The target is a STAS/SEC14 domain-containing protein from Bacteroidota.

Target sequence: MSTLKSNYIILKEHHLIIECHSGNLDLESYITFIKSMVLDPLFSTNMNYLIDLSHVVITASIDDITKYNAFSEENFKAERKRRVALVTNSPNQMVFATLFKNSNTQKLKEVEIFSTKERALAWLNNNIDKEEIFDILAHLQESYQNK

Starting minibinder sequence: ERERLTREFRRVMREYERRGLSDYIDARAIEFLYRDIQRLFDRGKTKLGRRLLKTLIDIIKEALE

A model of the two together, with the target as the first chain:
């Protein structure tokens, strides 16, 4: 397991971006992914996020968190409150996600960590059918394996 | 209050290792994160350093419960 593999879908009707990642999560790989995603015609800065980190190996550092926060502040200027739900599976993922959450300086950005997709979706307070979301995540994960 | 938080980290980390929890959250990973946080203090990012050191301490305390 080495290079970060990423996929996403933008559900514009639900103001939701779903990200799915596997492999080594490092800053440069994640910023490259973000730079590609923001060019999507459906992208908007006022989106909520479901970010599935349950399959990644955290290789990013604390310094990387500060660099990402600066990048995010400069490039993601939301005028409305947005929620970022991080889904984790392992203790090491949870520790990094919690440090990331508590490093946040953006008042309009709310970050929370969940061990299940169900609780993340409930917190995001959207009306999407949970089975539809699970099907979407499964397809995103299969797309990794085919790329 | 960098010094107070540093002493508390050392105390909770000793208890964490004493209880044999070093493999639950890898103790070497915790120590690496701690060193990175101390570098934030060295660079003058004191507010962020305090917030993250408190977070790391609280994570360890929760694991001890």
């Amino acid at each position: 397991m080495s290079t970060l593999k990423s996929n996403y879908i933008i559900l514009k009707e639900h103001h939701l971006i779903i990200e799915c990642h596997s492999g080594n999560l490092d800053l440069e790989s994640y910023i490259t992914f973000i730079k590609s995603m923001v060019l999507d015609p459906l992208f908007s800065t006022n989106m909520n996020y479901l970010i599935d980190l349950s399959h990644v190996v955290i290789t990013a550092s604390i310094d990387d968190i500060t660099k990402y926060n600066a990048f995010s502040e400069e490039n993601f200027k939301a005028e409305r409150k947005r929620r970022v739900a991080l889904v984790t599976n392992s203790p090491n993922q949870m520790v990094f996600a919690t440090l990331f959450k508590n490093s946040n300086t953006q008042k309009l950005k709310e970050v929370e960590i969940f061990s299940t997709k169900e609780r993340a979706l409930a917190w995001l307070n959207n009306n999407i059918d949970k089975e539809e979301i699970f099907d979407i995540l499964a397809h995103l994960q299969e797309s990794y394996q085919n790329k | 209050e960098r010094e107070r938080l540093t002493r508390e980290f050392r105390r909770v980390m000793r208890e964490y290792e004493r209880r044999g929890l070093s493999d639950y959250i890898d103790a070497r990973a915790i120590e690496f994160l701690y060193r990175d946080i101390q570098r934030l203090f060295d660079r003058g990012k004191t507010k962020l350093g305090r917030r993250l050191l408190k977070t790391l301490i609280d994570i360890i305390k929760e694991a001890l419960e």

All structures and binding outcomes here come from computation rather than measurement.

## Round 1: L48E

The L48E variant's affinity for the target is estimated to be far lower than that of the starting design. Leu48, in the binder's third helix, rests against target Ser103, and with glutamate there the model finds no reliable bound arrangement. A charged group is probably costly where a nonpolar one lay against the target.

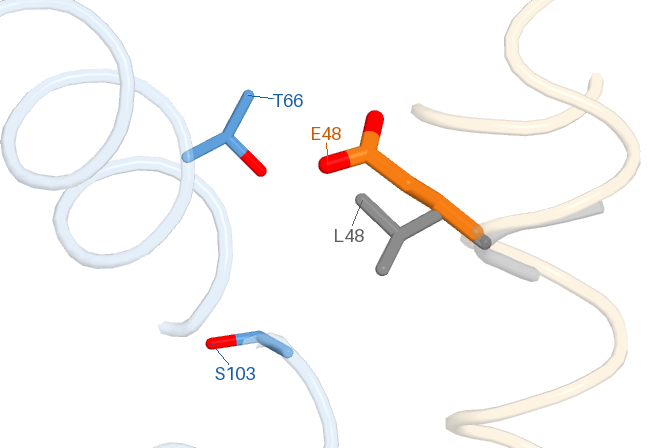
L48E near target Thr66 and Ser103, with the old side chain gray, the new one orange and target residues blue. Dashes in these pictures mark polar contacts in a single prediction; the text goes by what most predictions agree on, which may be fewer bonds.

## Round 2: D26R/L52F

In the D26R/L52F variant, predicted recognition of the target is much poorer. The binder's loop residue Asp26 only grazes target Asn92, while Leu52, in the third helix, lies against target Leu99 and Ser103. No convincing complex emerges, and either the charge reversal or the bulkier ring could be responsible.

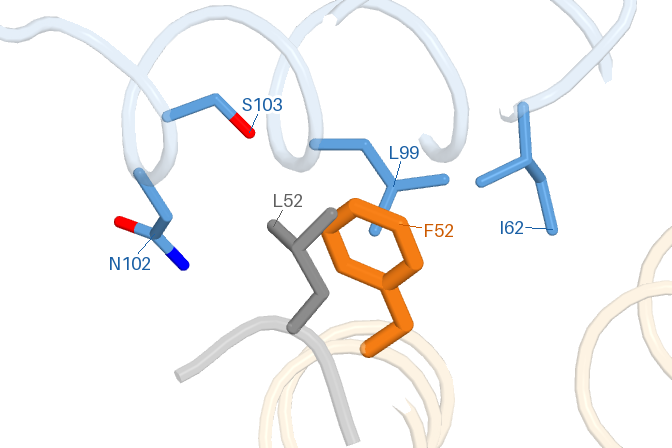
L52F with target Ile62, Leu99, Asn102 and Ser103.

## Round 3: Y24H/L40I

Modelled binding after Y24H/L40I is far worse than that of the current lead, still the starting design. The binder's loop residue Tyr24 leans on target Pro91, and Leu40, in the second helix, meets target Ile62. The variant has no dependable placement. A smaller, more polar ring or a differently branched side chain may spoil these nonpolar contacts.

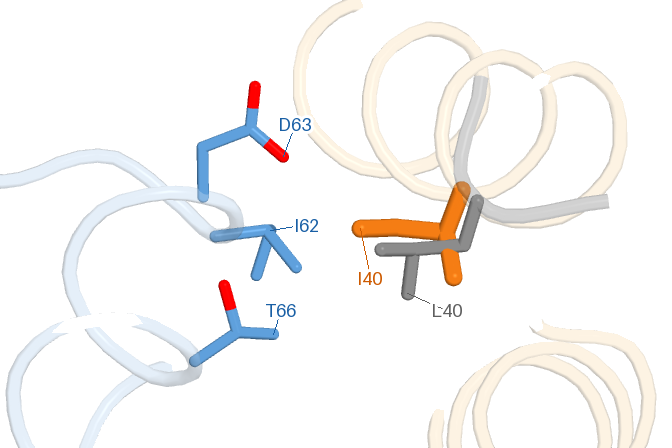
L40I with target Ile62, Asp63 and Thr66.

## Round 4: D36E/L56Y

D36E/L56Y is flagged as probably much looser than the current lead, by prediction. Asp36, in the binder's second helix, touches target Ile62 and hydrogen-bonds to its backbone. Leu56, in the third, just reaches target Val95 and Leu99. Both substitutions add size, so crowding is plausible, but the complex is too uncertain to show it.

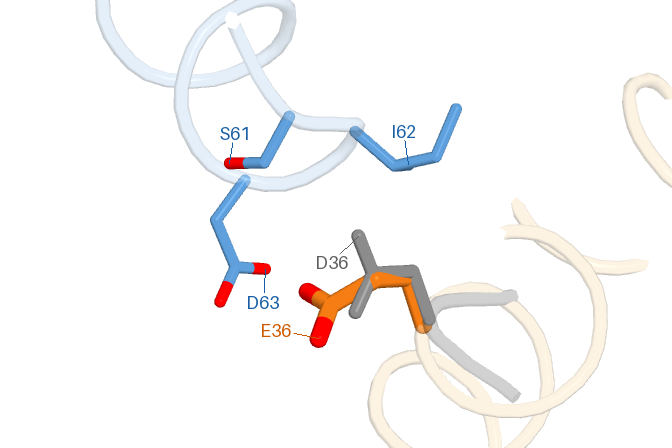
D36E, laid onto the earlier design's pose, with target Ser61, Ile62 and Asp63.

## Round 5: A29L

For this binder, A29L is predicted to help binding. Ala29, in the second helix, makes no lasting contact, whereas leucine reaches target Asn92. The longer side chain probably fills vacant space and buries more surface. This variant becomes the current lead.

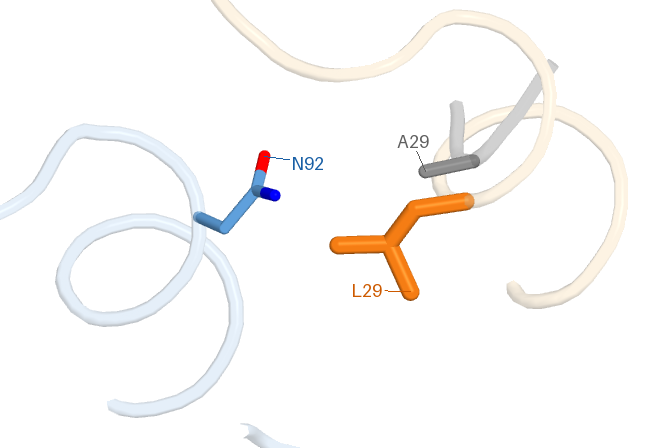
A29L beside target Asn92.

## Round 6: R51Y

The R51Y variant's affinity is estimated to be far below that of the current lead. Arg51, in the binder's third helix, lies along target Asn102, but tyrosine finds no stable partner. Binder Thr55 also loses touch with target Thr98. Arginine's long, flexible chain seems to follow this surface better than a rigid ring.

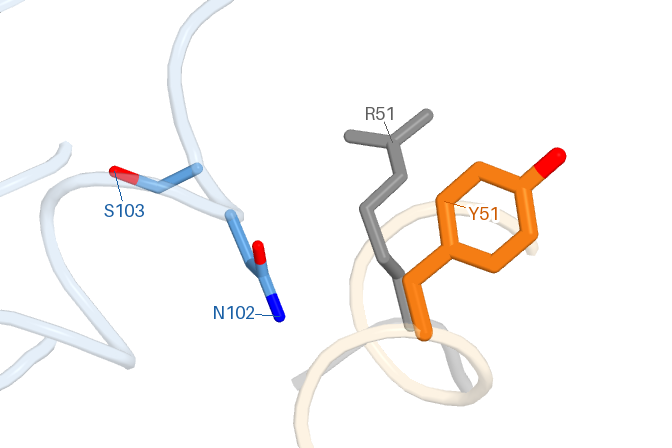
R51Y with target Asn102 and Ser103.

## Round 7: L33V/I37W

With L33V/I37W, recognition of the target is predicted to be much poorer. In the binder's second helix, Leu33 contacts target Ile62 and Leu99, and Ile37 also meets that isoleucine. The model cannot place the variant with confidence. Valine may fall short of this hydrophobic patch, or tryptophan may overfill it.

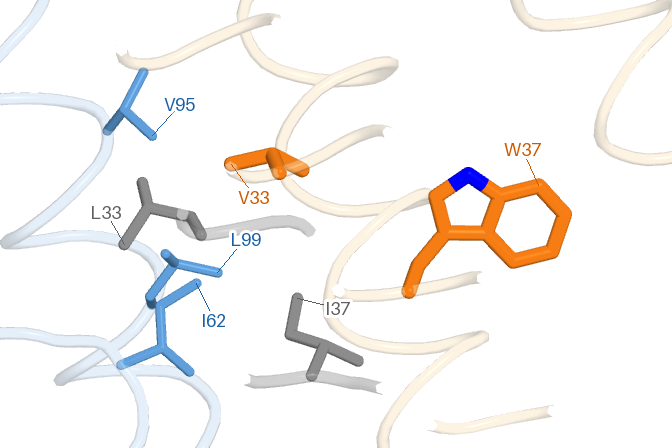
L33V/I37W with target Ile62, Val95 and Leu99.

## Round 8: L33Y/L52N

Computed binding after L33Y/L52N is worse than that of the current lead. Binder Tyr33 keeps leucine's contacts with target Ile62 and Leu99, adds Ser61 and Val95, and hydrogen-bonds to the backbone of target Ala60. Binder Asn52, however, gives up target Leu99, Asn102 and Ser103 for Ile62 alone. The binder's Leu40 and Leu48 also part from target Ile62 and Ser103, respectively. The polar residue at 52 may cost more than the ring gains, though neither is tested alone.

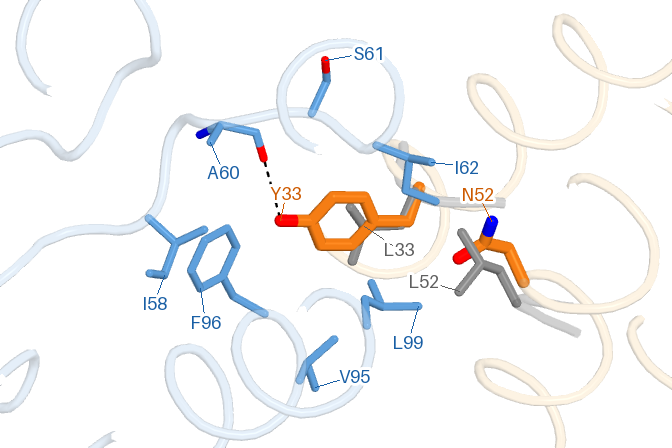
L33Y/L52N with target residues including Ala60, Ile62, Val95 and Leu99.

## Round 9: Y24K/R51H

Y24K/R51H is predicted to bind much more loosely than the current lead. Binder Lys24 only brushes target Pro91, on which the tyrosine ring rested. Binder His51 retains contact with target Asn102 and adds a hydrogen bond to its backbone, but binder Thr55 again loses target Thr98. The weakened proline contact and the change along the third helix could each contribute.

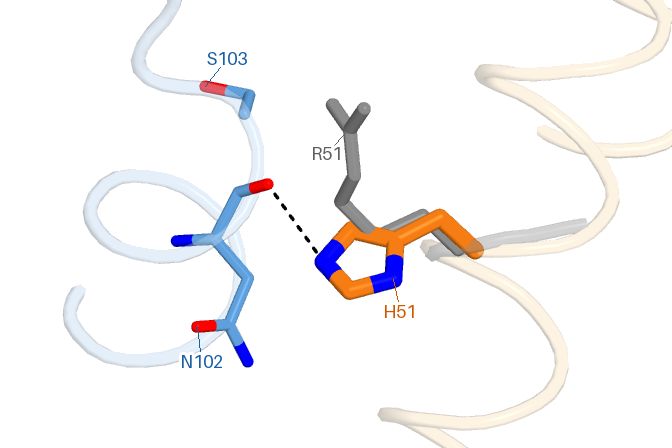
R51H with target Asn102 and Ser103.

## Round 10: D26E/L52I

For this binder, D26E/L52I is expected to hinder binding severely. In the current lead, Asp26 hydrogen-bonds through its own backbone to target Asn92, and Leu52 nestles against target Leu99, Asn102 and Ser103. The variant yields no trustworthy complex. Both substitutions preserve chemical character, suggesting that exact shape matters in at least one position.

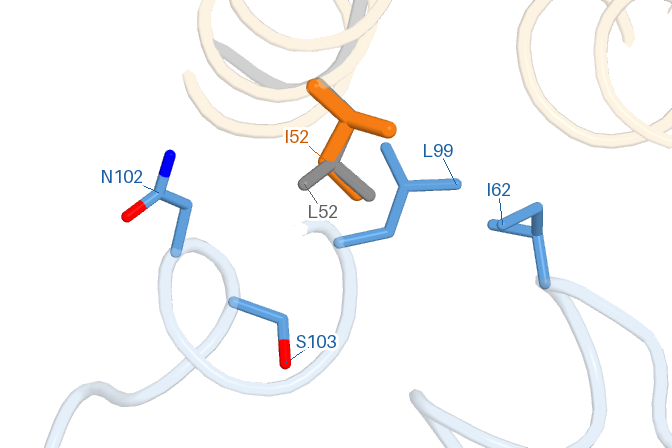
L52I, laid onto the earlier design's pose, with target Ile62, Leu99, Asn102 and Ser103.

## Round 11: L33F/Q38N

The L33F/Q38N variant's affinity is estimated to be higher than that of the current lead. Binder Phe33 keeps target Ile62 and Leu99 and extends to Val95 and Phe96. Binder position 38, also in the second helix, makes no persistent contact before or after. Elsewhere, binder Asp36 gains a hydrogen bond to target Ser61, while binder Leu40 loses target Ile62. Fuller coverage of the hydrophobic patch is a plausible explanation, although the substitutions are not separated. Both are carried forward.

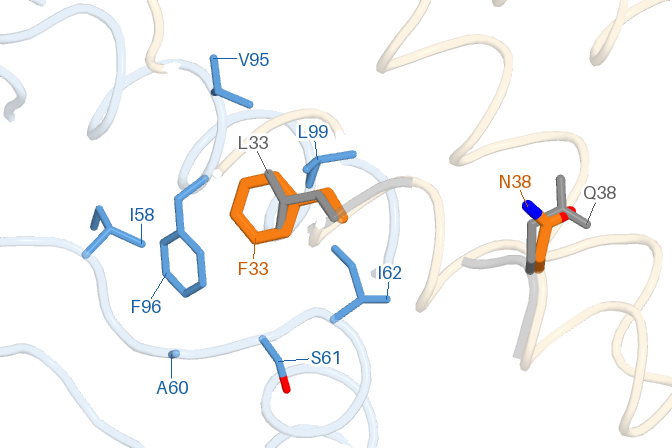
L33F/Q38N with target residues including Ile62, Val95, Phe96 and Leu99.

## Round 12: D26S/L56Q

In the D26S/L56Q variant, modelled recognition of the target is far poorer, with no clear way of docking. Binder Asp26 had its backbone bond to target Asn92, and binder Leu56 skimmed target Val95 and Leu99. Serine might alter the loop's shape, or glutamine might sit badly beside those nonpolar residues.

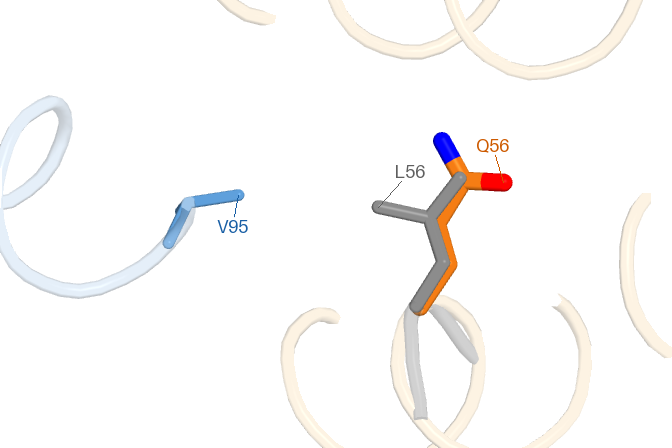
L56Q, laid onto the earlier design's pose, with target Val95.

## Round 13: D26Y

Predicted binding after D26Y is much worse than that of the current lead, and no reliable complex forms. This lone substitution shows that binder position 26 is sensitive in itself. Because Asp26 bonds to target Asn92 through its backbone, its side chain may act indirectly, holding the loop in a suitable shape.

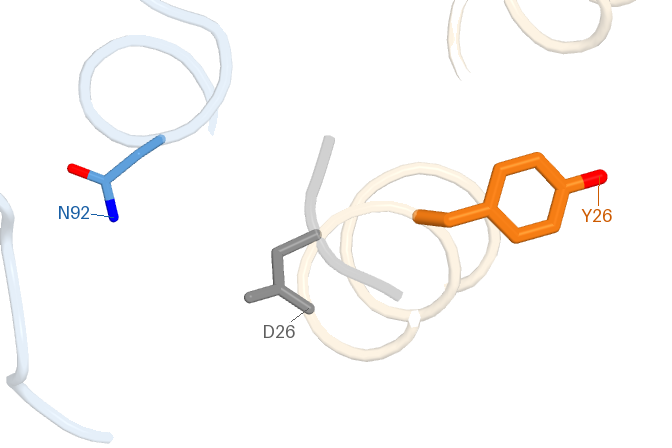
D26Y beside target Asn92.

## Round 14: F32S/D36S

F32S/D36S is flagged by the prediction as probably tighter than the current lead. In the binder's second helix, Phe32 lay against target Ser61, whereas Ser32 hydrogen-bonds to the backbone of target Ala60. Binder Ser36 keeps aspartate's contact and backbone bond with target Ile62. It drops the bonds to target Ser61 and the Asp63 backbone, but bonds to the Asp63 side chain.

The salt bridge to target Asp63 passes from binder Arg43 to Arg39, and binder Leu29 and Leu40 gain target Ile58 and Ile65, respectively. Small hydroxyl side chains may let the helix settle against this target loop, while removing a negative charge near its aspartate. The pair joins the current lead, with neither credited separately.

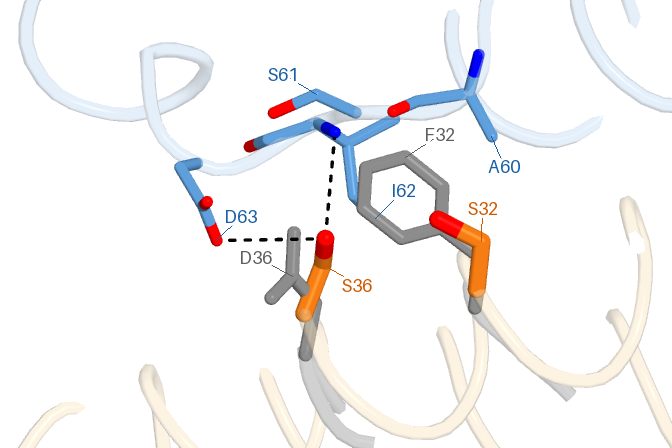
F32S/D36S with target Ala60, Ser61, Ile62 and Asp63.

## Round 15: T55L

For this binder, T55L is computed to hinder binding greatly. Like threonine, leucine at this third-helix position touches target Thr98, Leu99 and Asn102, but it cannot keep the hydrogen bond to Asn102. Binder Leu52 also loses target Ser103. The site appears to need a compact polar group more than extra hydrophobic bulk.

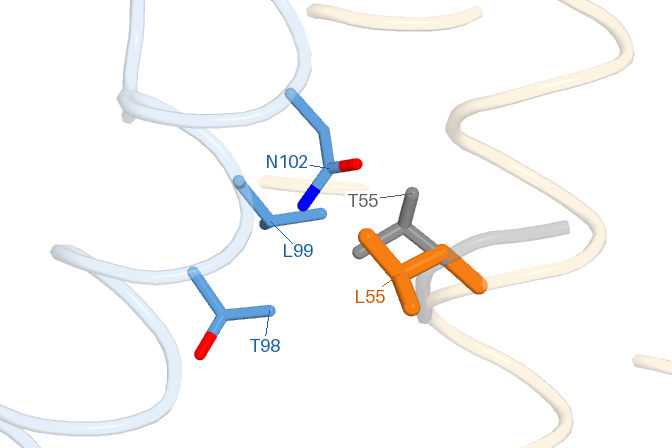
T55L with target Thr98, Leu99 and Asn102.

## Round 16: S36R/R51T

The S36R/R51T variant's affinity is estimated to be lower than that of the current lead, and the binder sits differently on the target. Binder Arg36 lies against target Pro91, abandoning serine's bonds to target Ile62 and Asp63. Binder Thr51 scarcely reaches target Asn102, whose backbone the arginine had bonded. Losing anchors on both helices may explain the move.

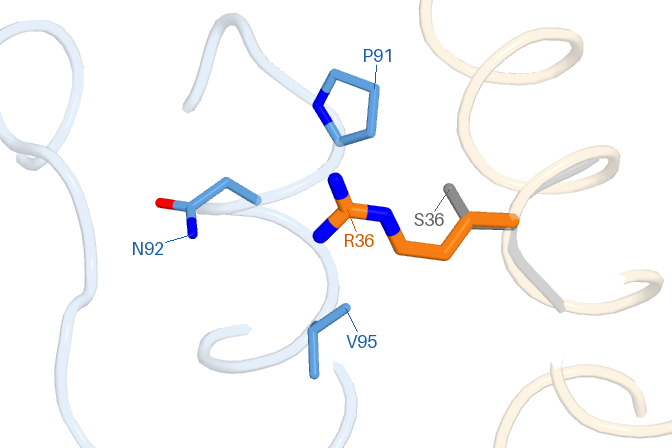
S36R, with the old binder laid onto the new pose, near target Pro91, Asn92 and Val95.

## Round 17: Y24S/L29R

With Y24S/L29R, computed recognition of the target is much poorer. Binder Ser24 loses target Pro91. Where binder Leu29 met target Ile58, Ala60 and Asn92, arginine only grazes Asn92. Binder Asp26, Ser36 and Leu40 also lose their links to target Asn92, Asp63 and Ile65, respectively. Binder Arg43 regains its salt bridge to target Asp63 and binder Arg51 settles against target Asn102, but these apparently cannot replace the lost nonpolar contacts.

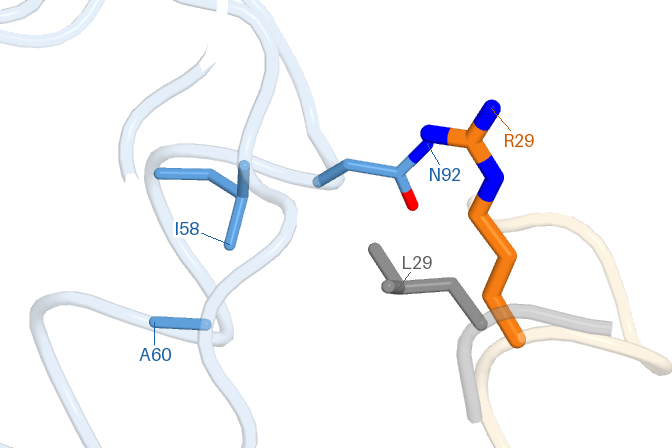
L29R with target Ile58, Ala60 and Asn92.

## Round 18: F33L/L52F

Binding after F33L/L52F is expected to be far worse than that of the current lead. Binder Leu33 retains target Ile62 and Leu99 but relinquishes Ala60, Val95 and Phe96. Binder Phe52 keeps target Leu99 and Ser103, trading Asn102 for Ile62, Ile65 and Thr66. Binder Ile25, Leu29 and Ser36 lose their links to target Pro91, Ile58 and Asp63, respectively, though binder Arg43 regains its salt bridge to that aspartate. A ring at 52 evidently does not stand in for one at 33, perhaps because it shifts the helices.

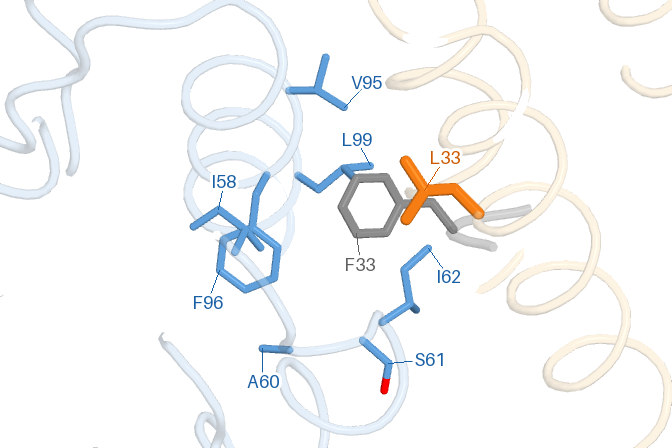
F33L with target residues including Ala60, Ile62, Val95, Phe96 and Leu99.

## Round 19: D26W/K45Y

D26W/K45Y is predicted to be much looser than the current lead. Binder Asp26 made the backbone bond to target Asn92, and Lys45, in another binder loop, touched target Thr66. The variant has no credible bound position. Tryptophan at 26 may be enough to cause this, as tyrosine was, so little can be concluded about position 45.

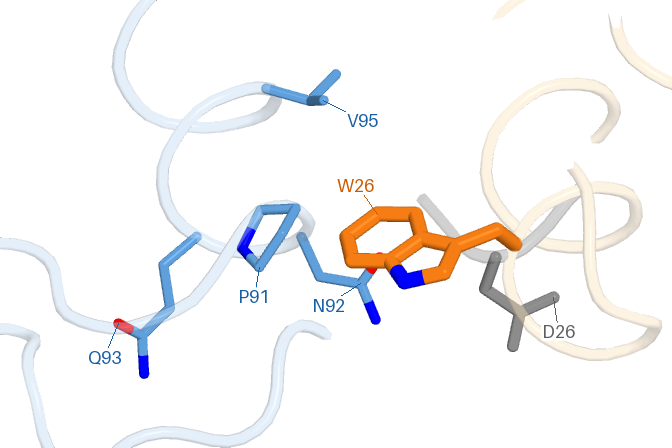
D26W, laid onto the earlier design's pose, with target Pro91, Asn92, Gln93 and Val95.

## The resulting design

The best design is the round 14 variant, which carries A29L/F32S/L33F/D36S/Q38N. Its interface is modelled with confidence, and it is predicted to bind far better than the start.

Final sequence: ERERLTREFRRVMREYERRGLSDYIDARLIESFYRSINRLFDRGKTKLGRRLLKTLIDIIKEALE

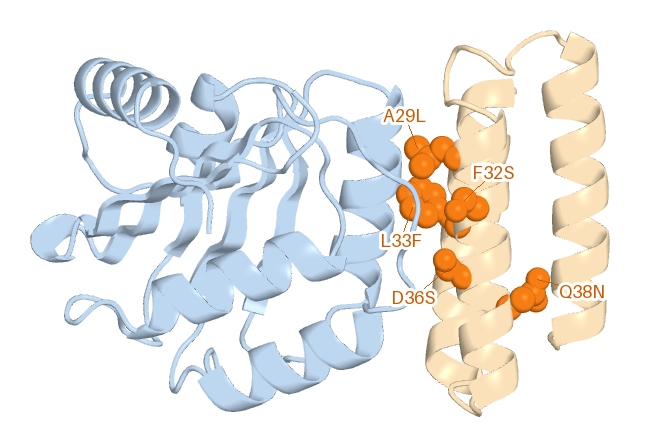
The final complex, with the target pale blue, the binder pale orange and side chains that differ from the start as orange spheres.

## What this target wants

The predictions favor a hydrophobic center with small polar groups beside it. On the binder's second helix, that means phenylalanine at 33, covering target Ile62, Val95, Phe96 and Leu99, and leucine at 29, reaching target Ile58, Ala60 and Asn92. Serines at 32 and 36, favored as a pair, hydrogen-bond to the target loop from Ala60 to Asp63. Binder Arg39 pairs with target Asp63, and binder Leu40 meets target Ile65.

On the third helix, they favor leucines at 48 and 52 against the target's Leu99 to Ser103 stretch, with Arg51 and Thr55 hydrogen-bonding to target Asn102. Binder Ile59 covers target Val95 and Thr98, though it is never varied. In the binder's loop, Tyr24 and Ile25 cover target Pro91, and Asp26 is worth keeping, since every variant replacing it lacks a reliable modelled complex.

The clearest things to avoid, each predicted to be harmful alone, are glutamate at 48, tyrosine at 26 or 51, and leucine at 55. Replacing binder Tyr24, Leu52 or Leu56, or placing a long charged side chain at 29 or 36, is also disfavored, but that evidence comes only from paired substitutions.